# Mutations in a minibinder against an Actinomycetota protein-tyrosine-phosphatase

The target was a protein-tyrosine-phosphatase from Actinomycetota.

Target sequence: MSERTLNIAMICTGNICRSPMAEVALRELIAEDSFLIGRVFVSSAGTANWHVGCDMDSRARAALDNAGISQAGSTAAFADSVYLNRQDLVIAMTREQVHDVERRLTNPNTRVLLLRNLLQPGLDLDLEDPYYGSQLDFERCLDVLRDAARCLVVEFRRHLSAGSRDV

Starting binder sequence: MRRGFRRLVEQVRPEMTPAERRLFERLASGRRRAPTAEERRIARRFYERHAKSKDPKLRDAALMFKYLAKRLR

Modelled complex:
């Protein structure tokens, strides 16, 4: 029985703050979902290569730990065209990142979404970079990312269920 | 849970050692026995090797091995 899978990319600029937290938050929800595990695969990367190979920012790690999300994050990676064209869905944190991703895509089946449009559709709001802020800014950022992750899980379940029944 | 775990592990089977594959088969069998100390070490080492992998399938498998070996009932 062939099962459809989804490859999801979380994108920010440096891949050490926003996108690693988004990746881990969504992966935590998927790991607890017996329907989605093995069907939805999440990774993250950055539009710049500044931090390739680095662990996530220690404040991002602390925010995840404080929220009870203990799994490890991956190291920072660069979002080149090969990587992006393999994705079913790319979720970027800012409009500038959406533009950068779109310039690197040739696959017409890859969708690109702005993270905050999952929560406030059509407002096209950026998710502010917490890098220059306090630990509280990282925790507030994670709260938004977790809310977006919950929306994504609902959409993934609907999408994958409909594909198996409505066709 | 075992269907999801099996679905995931089959996608990364080539990356597994024989000992890791045997542990997978025991966990997937549905036998509700606490893991041995050796089995916990195998699962922990698999997690440590792949928890930061660039391959999201390996990261997910690593997490599930750690979870299942820790919480077997």
């Amino acid at each position: 029985m062939s099962e459809r899978t989804l490859n999801i990319a979380m994108i920010c600029t440096g891949n050490i703050c926003r996108s690693p937290m988004a990746e881990v938050a969504l992966r935590e929800l998927i790991a607890e979902d017996s329907f989605l595990i093995g069907r939805v695969f999440v990774s993250s990367a950055g539009t710049a290569n500044w931090h390739v190979g680095c662990d996530m920012d220690s404040r991002a790690r602390a925010a995840l730990d404080n929220a009870g999300i203990s799994q490890a994050g991956s190291t920072a990676a660069f979002a080149d065209s090969v990587y992006l064209n393999r994705q079913d869905l790319v979720i970027a944190m800012t409009r500038e990142q959406v533009h950068d991703v779109e310039r690197r895509l040739t696959n017409p089946n890859t969708r690109v979404l702005l993270l905050r449009n999952l929560l406030q559709p059509g407002l096209d709001l950026d998710l502010e970079d917490p890098y220059y802020g306090s630990q509280l800014d990282f925790e507030r950022c994670l709260d938004v990312l977790r809310d977006a992750a919950r929306c994504l899980v609902v959409e993934f379940r609907r999408h994958l269920s409909a594909g198996s029944r409505d066709v | 849970m075992r269907r999801g775990f099996r679905r995931l592990v089959e996608q990364v089977r080539p990356e597994m050692t024989p000992a890791e594959r045997r542990l997978f088969e025991r966990l997937a069998s549905g036998r509700r026995r606490a893991p041995t100390a050796e089995e916990r070490r195998i699962a922990r080492r698999f997690y440590e090797r792949h928890a930061k992998s660039k391959d999201p399938k390996l990261r997910d498998a690593a997490l599930m091995f750690k979870y299942l070996a820790k919480r077997l009932r």

Structures and binding effects alike were evaluated in silico, not measured.

## Arg7→Met/Lys57→Trp/Arg59→Gln

In the starting binder, Arg7 on helix 1 formed a salt bridge with target Glu3 and hydrogen-bonded to the target backbone at Ser34, Phe35 and Ile37. On helix 4, Lys57 lay against target Phe41, and Arg59 paired with target Glu23. With these mutations, the binder was expected to bind less tightly. No reliable binding mode emerged, possibly because both salt bridges were removed.

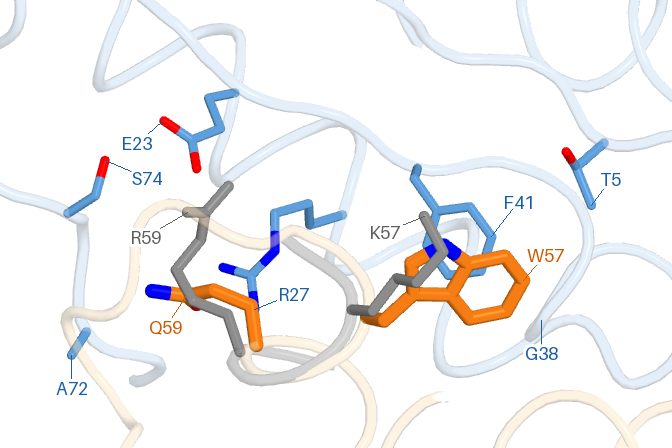
Arg59→Gln and Lys57→Trp overlaid on the earlier pose near target Glu23, Arg27 and Phe41, with old side chains gray, new ones orange and target residues blue. Each close-up shows one of several predicted models, with close polar atoms joined by dashes; the text follows the consensus of the predictions, so the two can differ.

## Phe5→Leu/Leu63→Ala/Tyr67→Leu

Leu63 on helix 4 touched target Gln71, while the binder's Phe5 and Tyr67 had no stable contacts across the interface. Predicted binding showed a loss relative to the starting design. The variant could not be placed with confidence, and the smaller side chains may have left helices 1 and 4 poorly packed.

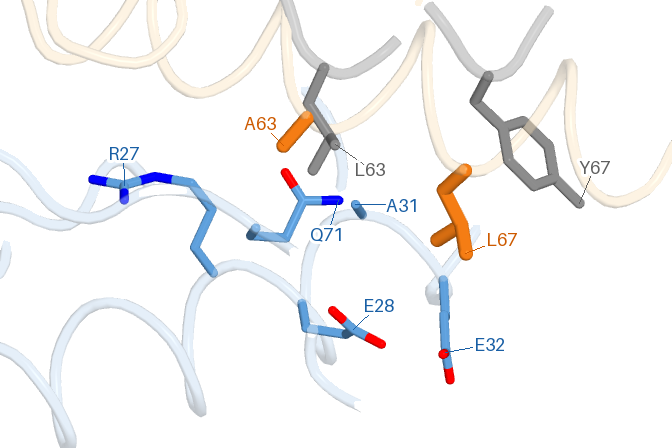
Leu63→Ala and Tyr67→Leu near target Arg27, Glu28 and Gln71.

## Leu8→Lys/Lys52→Gly/Met64→Asn

Leu8 on helix 1 rested on target Ile37, Gly38 and Phe41, loop residue Lys52 paired with target Asp55, and Met64 on helix 4 touched target Ile37. For modelled binding, the combination was detrimental, and the starting design remained the current lead. The binding mode was uncertain, plausibly because polar side chains now faced a hydrophobic patch.

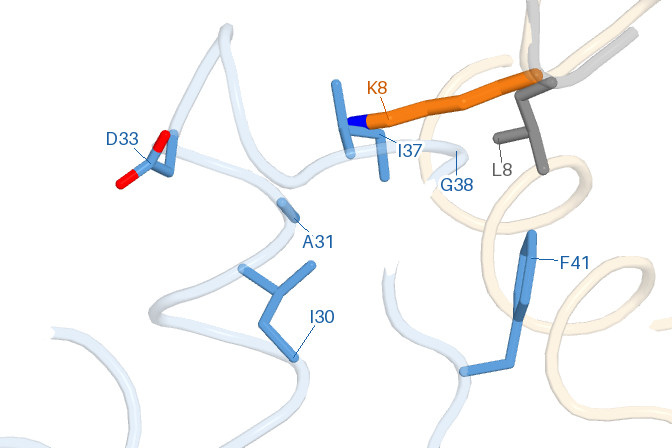
Leu8→Lys overlaid on the earlier pose near target Ile37, Gly38 and Phe41.

## Asp60→Gln

Asp60 on helix 4 formed a salt bridge with target Arg27 and touched target Ile37. With Asp60→Gln, the binder was expected to bind far more tightly, and this variant became the current lead.

Gln60 hydrogen-bonded to the target backbone at Gly38 and Val40 and lay against target Phe41. The binder's Leu63, Lys66 and Tyr67 gained contacts with target Arg27, Ser70 and Glu28, respectively, while its Lys54 lost a hydrogen bond to target Thr75. Glutamine is longer than aspartate and can donate as well as accept hydrogen bonds, which probably suited exposed backbone in hydrophobic surroundings well enough to outweigh the lost salt bridge.

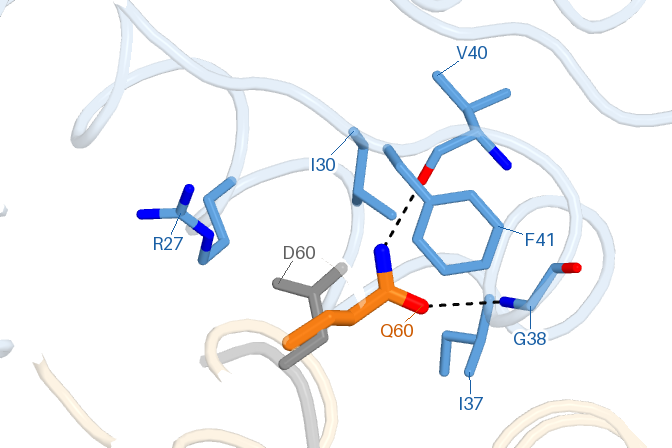
Asp60→Gln near target Arg27, Gly38, Val40 and Phe41.

## Met64→Val

In the current lead, Met64 contacted target Ala31 and Ile37. Predicted binding for the variant was roughly at parity, and it was not adopted. Val64 touched only Ala31, and binder Arg7 lost its hydrogen bond to target Phe35. A smaller hydrophobic residue seemed sufficient here.

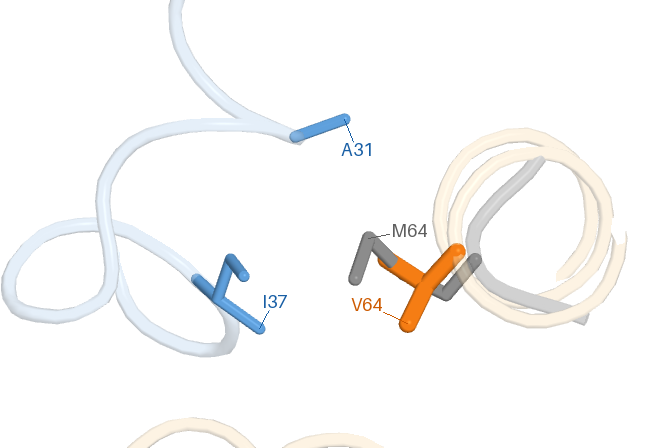
Met64→Val beside target Ala31 and Ile37.

## Gly4→Gln/Ala51→Met/Arg59→Gln

Gly4 on helix 1 grazed target Ser34 and Ile37, and loop residue Ala51 grazed target Ala72. Arg59 paired with target Glu23 and lay along target Arg27 and Ser74. These mutations were strongly detrimental to computed binding. No dependable complex was obtained; the missing salt bridge or crowding at the two formerly small positions could have been responsible.

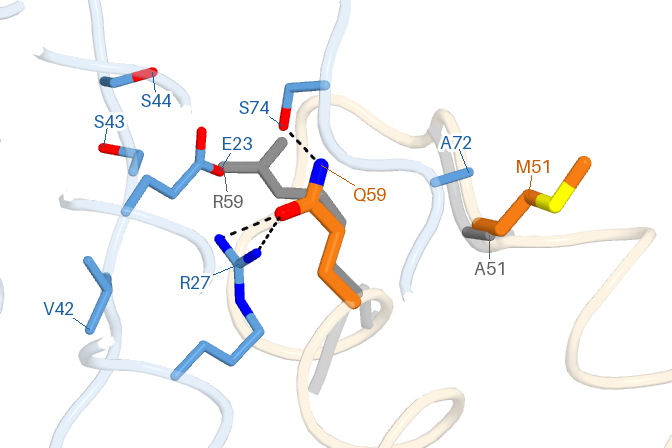
Arg59→Gln and Ala51→Met near target Glu23, Arg27 and Ala72.

## Lys57→Arg

Lys57 leaned on target Phe41. With arginine there, the binder was expected to bind about as tightly, and lysine was retained. Arg57 made the same contact, probably because both residues offer a flexible aliphatic stem to the ring.

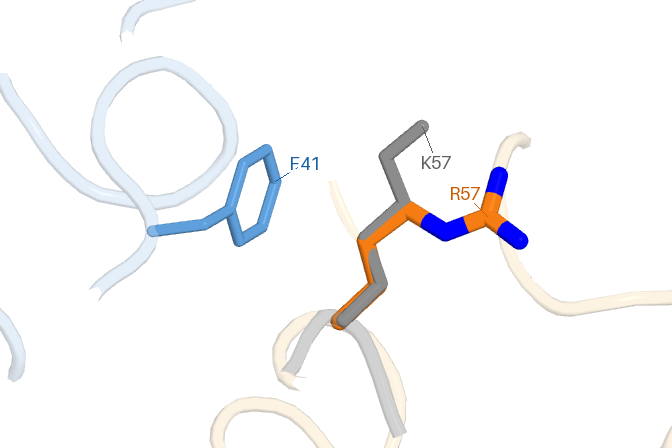
Lys57→Arg beside target Phe41.

## Tyr47→Trp

Tyr47 on helix 3 hydrogen-bonded to the backbone of target Ala72. The predicted result was a large loss of binding relative to the current lead. Trp47 rested on target Gln71 instead. Binder Arg59 gained hydrogen bonds to target Ala72 and Ser74, but binder Tyr67 lost its packing against target Glu28. Tryptophan lacks the tyrosine hydroxyl, and its larger ring may have displaced neighboring contacts.

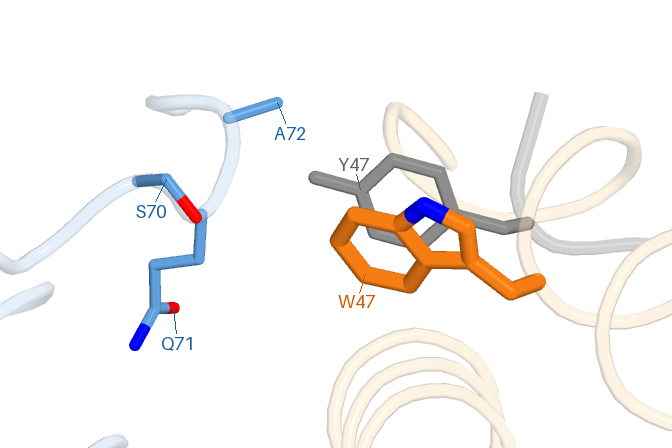
Tyr47→Trp near target Ser70, Gln71 and Ala72.

## Lys57→Trp

Lys57, which lay against target Phe41, was this time changed to tryptophan alone. For modelled binding, the mutation was highly detrimental. The binder had no well-defined placement, suggesting that a rigid, bulky ring did not fit where lysine and arginine did, even with an aromatic partner nearby.

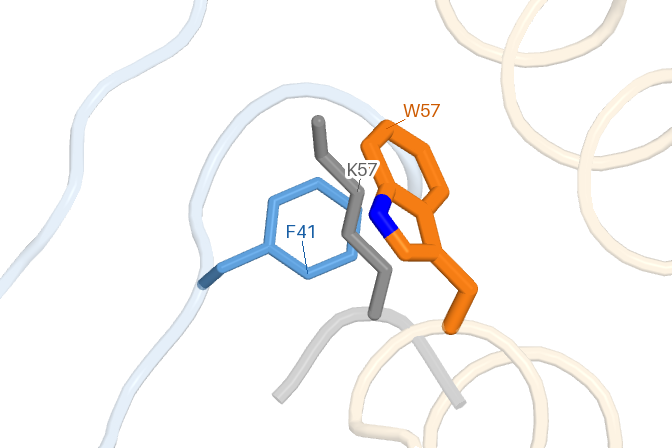
Lys57→Trp beside target Phe41.

## Arg3→Glu/Phe5→Leu/Met64→Val

On helix 1, Arg3 had no persistent target contact and Phe5 only brushed target Ile37. Met64 sat against target Ala31 and Ile37. With these mutations, the binder was expected to bind more tightly, and all three joined Gln60 in the current lead.

Glu3, Leu5 and Val64 had the same contact pattern as their predecessors, while binder Arg7 stopped packing against target Gly38 and binder Lys66 lost its hydrogen bond to target Ser70. The contacts therefore did not explain the gain. Glutamate may have eased repulsion in the binder's arginine-rich first helix, but no single mutation could be credited.

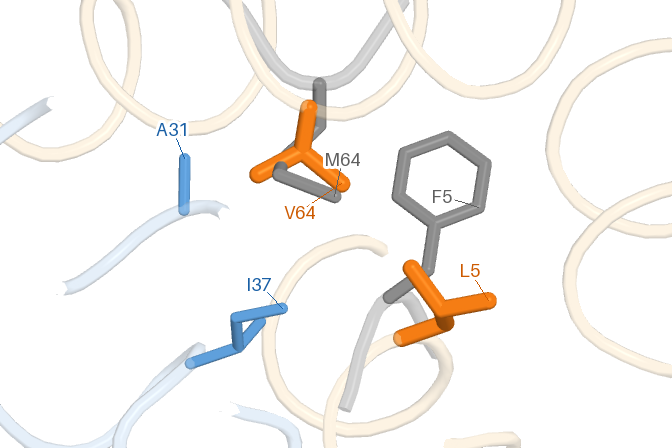
Met64→Val and Phe5→Leu near target Ala31 and Ile37.

## Lys52→Arg

Lys52 formed a salt bridge with target Asp55 and touched target Ala72. Computed binding was about level with the current lead, which kept lysine. Arg52 preserved both contacts, so either positive side chain appeared to serve.

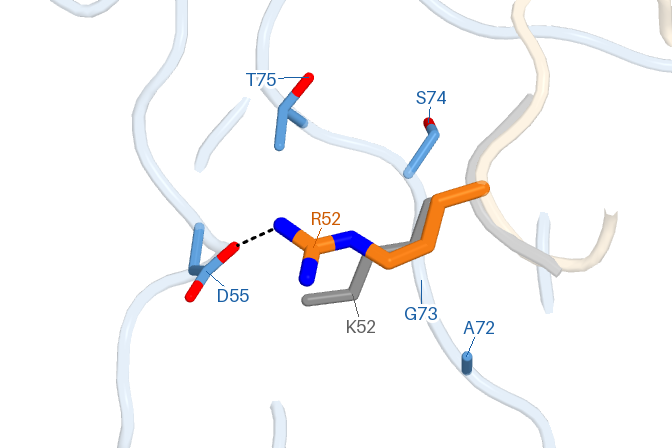
Lys52→Arg near target Asp55 and Ala72.

## Arg59→Trp/Leu63→Asn/Lys66→Thr

Along helix 4, Arg59 bonded to target Glu23 and the backbone of target Val42, Leu63 contacted target Arg27, Ala31 and Gln71, and Lys66 skimmed target Ser70. The set was strongly detrimental to predicted binding.

Trp59 lay against target Arg27 and Gln71 and hydrogen-bonded to the target's Ala72 backbone. Asn63 scarcely reached Gln71, Thr66 had no stable contact, and the binder's Tyr47 and Tyr67 lost their hydrogen bonds. Removing a charge pair and a hydrophobic contact together probably loosened this face.

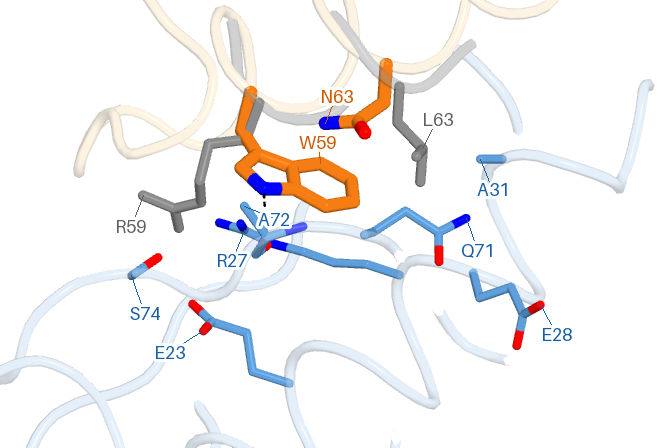
Arg59→Trp and Leu63→Asn near target Glu23, Arg27 and Gln71.

## Arg7→Ala/Arg59→Leu/Gln60→Asn

All three original residues hydrogen-bonded to target backbone: Arg7 at Phe35 and Ile37, Arg59 at Val42, and Gln60 at Gly38 and Val40. With the replacements, the binder was expected to bind far less tightly. No convincing binding mode was found. Alanine and leucine side chains cannot form hydrogen bonds or salt bridges, and asparagine may have been too short to stand in for glutamine.

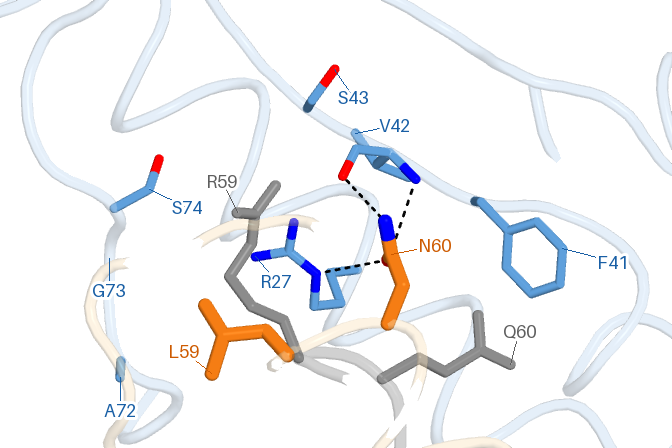
Arg59→Leu and Gln60→Asn near target Arg27, Phe41 and Val42.

## Gly4→Ala/Arg7→Leu/Leu8→Met

Gly4 lightly touched the target loop around Ile37, Arg7 bonded to that loop's backbone, and Leu8 rested on target Ile37 and Phe41. Modelled binding showed a loss relative to the current lead.

Ala4 contacted target Phe35 and Ile37, and Leu7 contacted target Glu3, Gly38 and Arg39, but Met8 only grazed the loop. Binder Gln60 switched a backbone bond from target Gly38 to Ile37, and binder Glu3 paired with target Arg39. The new contacts apparently did not make up for Arg7's hydrogen bonds and Leu8's fit.

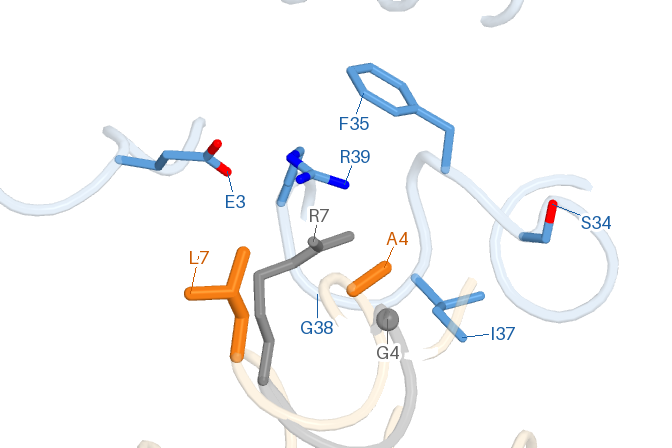
Arg7→Leu and Gly4→Ala near target Phe35, Ile37 and Arg39.

## Leu5→Asp

Leu5 made only glancing contact with target Ile37. As far as predicted binding went, aspartate was highly detrimental. The complex could not be modelled reliably. Since so little direct contact was at stake, the charge may have disturbed the binder's own packing or been costly beside the target's hydrophobic patch.

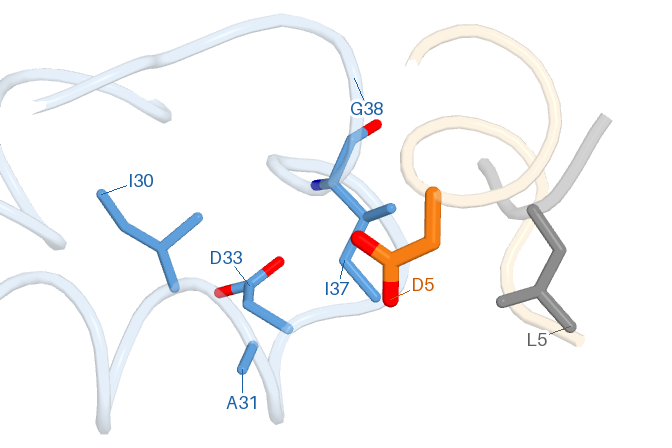
Leu5→Asp overlaid on the earlier pose near target Ala31, Asp33 and Ile37.

## Arg2→Asp

Arg2, at the start of helix 1, had no lasting target contact. With Arg2→Asp, the binder was expected to bind about as tightly, and the mutation was not carried forward. Asp2 also stayed clear of the target, which probably explained the tolerance, although binder Arg59 lost its packing against target Ser74.

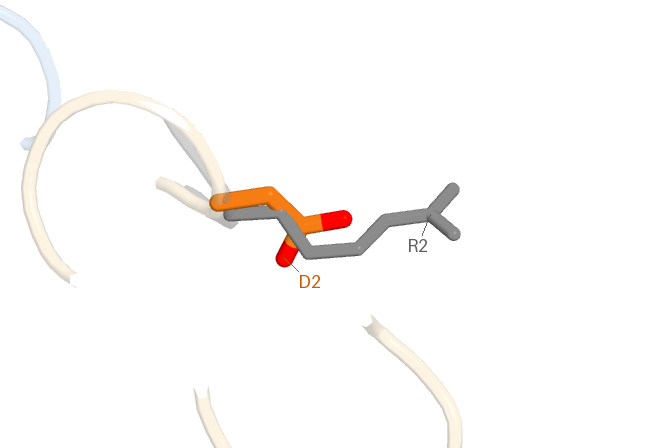
Arg2→Asp, with no target residue close enough to draw.

## Phe24→Trp

Phe24 on helix 2 made no consistent contact with the target. The computed result was a loss of binding against the current lead. Trp24 made none either, while binder Pro56 and Lys66 gained contacts with target Ser43 and Ser70, respectively. These changes did not account for the loss; the larger ring may have strained the binder's fold.

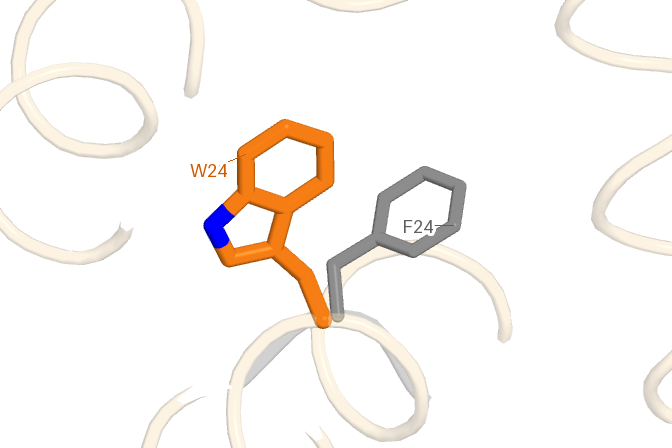
Phe24→Trp, with no target residue within drawing range.

## Leu5→Gln/Lys52→Arg/Val64→Ile

Leu5 brushed target Ile37, Lys52 paired with target Asp55, and Val64 sat against target Ala31 and Ile37. Together the mutations were strongly detrimental to modelled binding.

Gln5 pressed against Ile37, Arg52 kept the salt bridge and bonded to the backbone of target Gly73, and Ile64 retained valine's partners. Binder Gln60 again traded its bond to target Gly38 for one to Ile37. Given the results for Lys52→Arg and Leu5→Asp alone, polarity at position 5 was a plausible cause, though Ile64 could not be excluded.

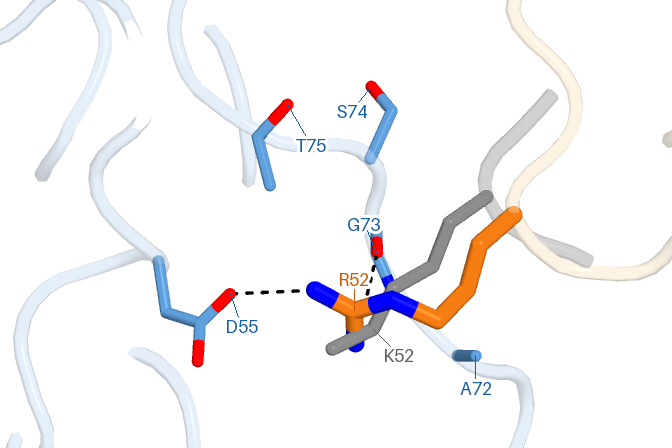
Lys52→Arg near target Asp55 and Gly73.

## Lys57→Arg in the later background

Lys57 still rested on target Phe41 in the current lead. With arginine, the binder was again expected to bind about as tightly, and lysine stayed. Arg57 kept the contact, consistent with a site that accepts either long, flexible side chain.

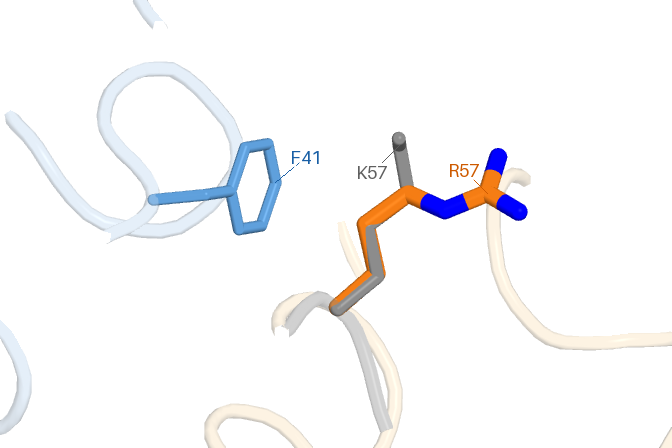
Lys57→Arg next to target Phe41.

## The final design and what the target favored

The best design overall carried Arg3→Glu/Phe5→Leu/Asp60→Gln/Met64→Val. It had a confidently modelled interface and was predicted to bind far more tightly than the starting binder.

Final sequence: MREGLRRLVEQVRPEMTPAERRLFERLASGRRRAPTAEERRIARRFYERHAKSKDPKLRQAALVFKYLAKRLR

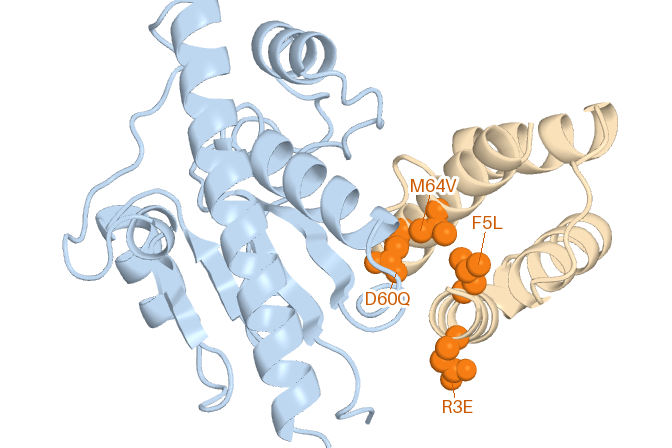
The final complex, with the target pale blue, the binder pale orange and side chains that differ from the start shown as orange spheres.

The predictions favored hydrogen bonds to exposed target backbone, surrounded by hydrophobic packing. The clearest case was glutamine at binder position 60, reaching target Gly38 and Val40. The binder's Arg7 and Gln11 bonded to the same stretch of target chain, and its Tyr47 to target Ala72. Aliphatic side chains at binder positions 8, 63 and 64 covered target Ala31, Ile37 and Phe41, helped by binder Pro56 and lysine or arginine at 57.

The favored designs also paired binder Arg59 with target Glu23, lysine or arginine at 52 with target Asp55, and Tyr67 with target Glu28. Every variant that replaced Arg7, Leu8, Arg59 or Leu63 was predicted to bind less well, although none of these was changed alone.

The predictions argued against aspartate at binder position 60, tryptophan at 24, 47 or 57, and aspartate or possibly other polar residues at 5. Positions 5 and 24 mattered despite little or no target contact, whereas position 2 tolerated a charge reversal.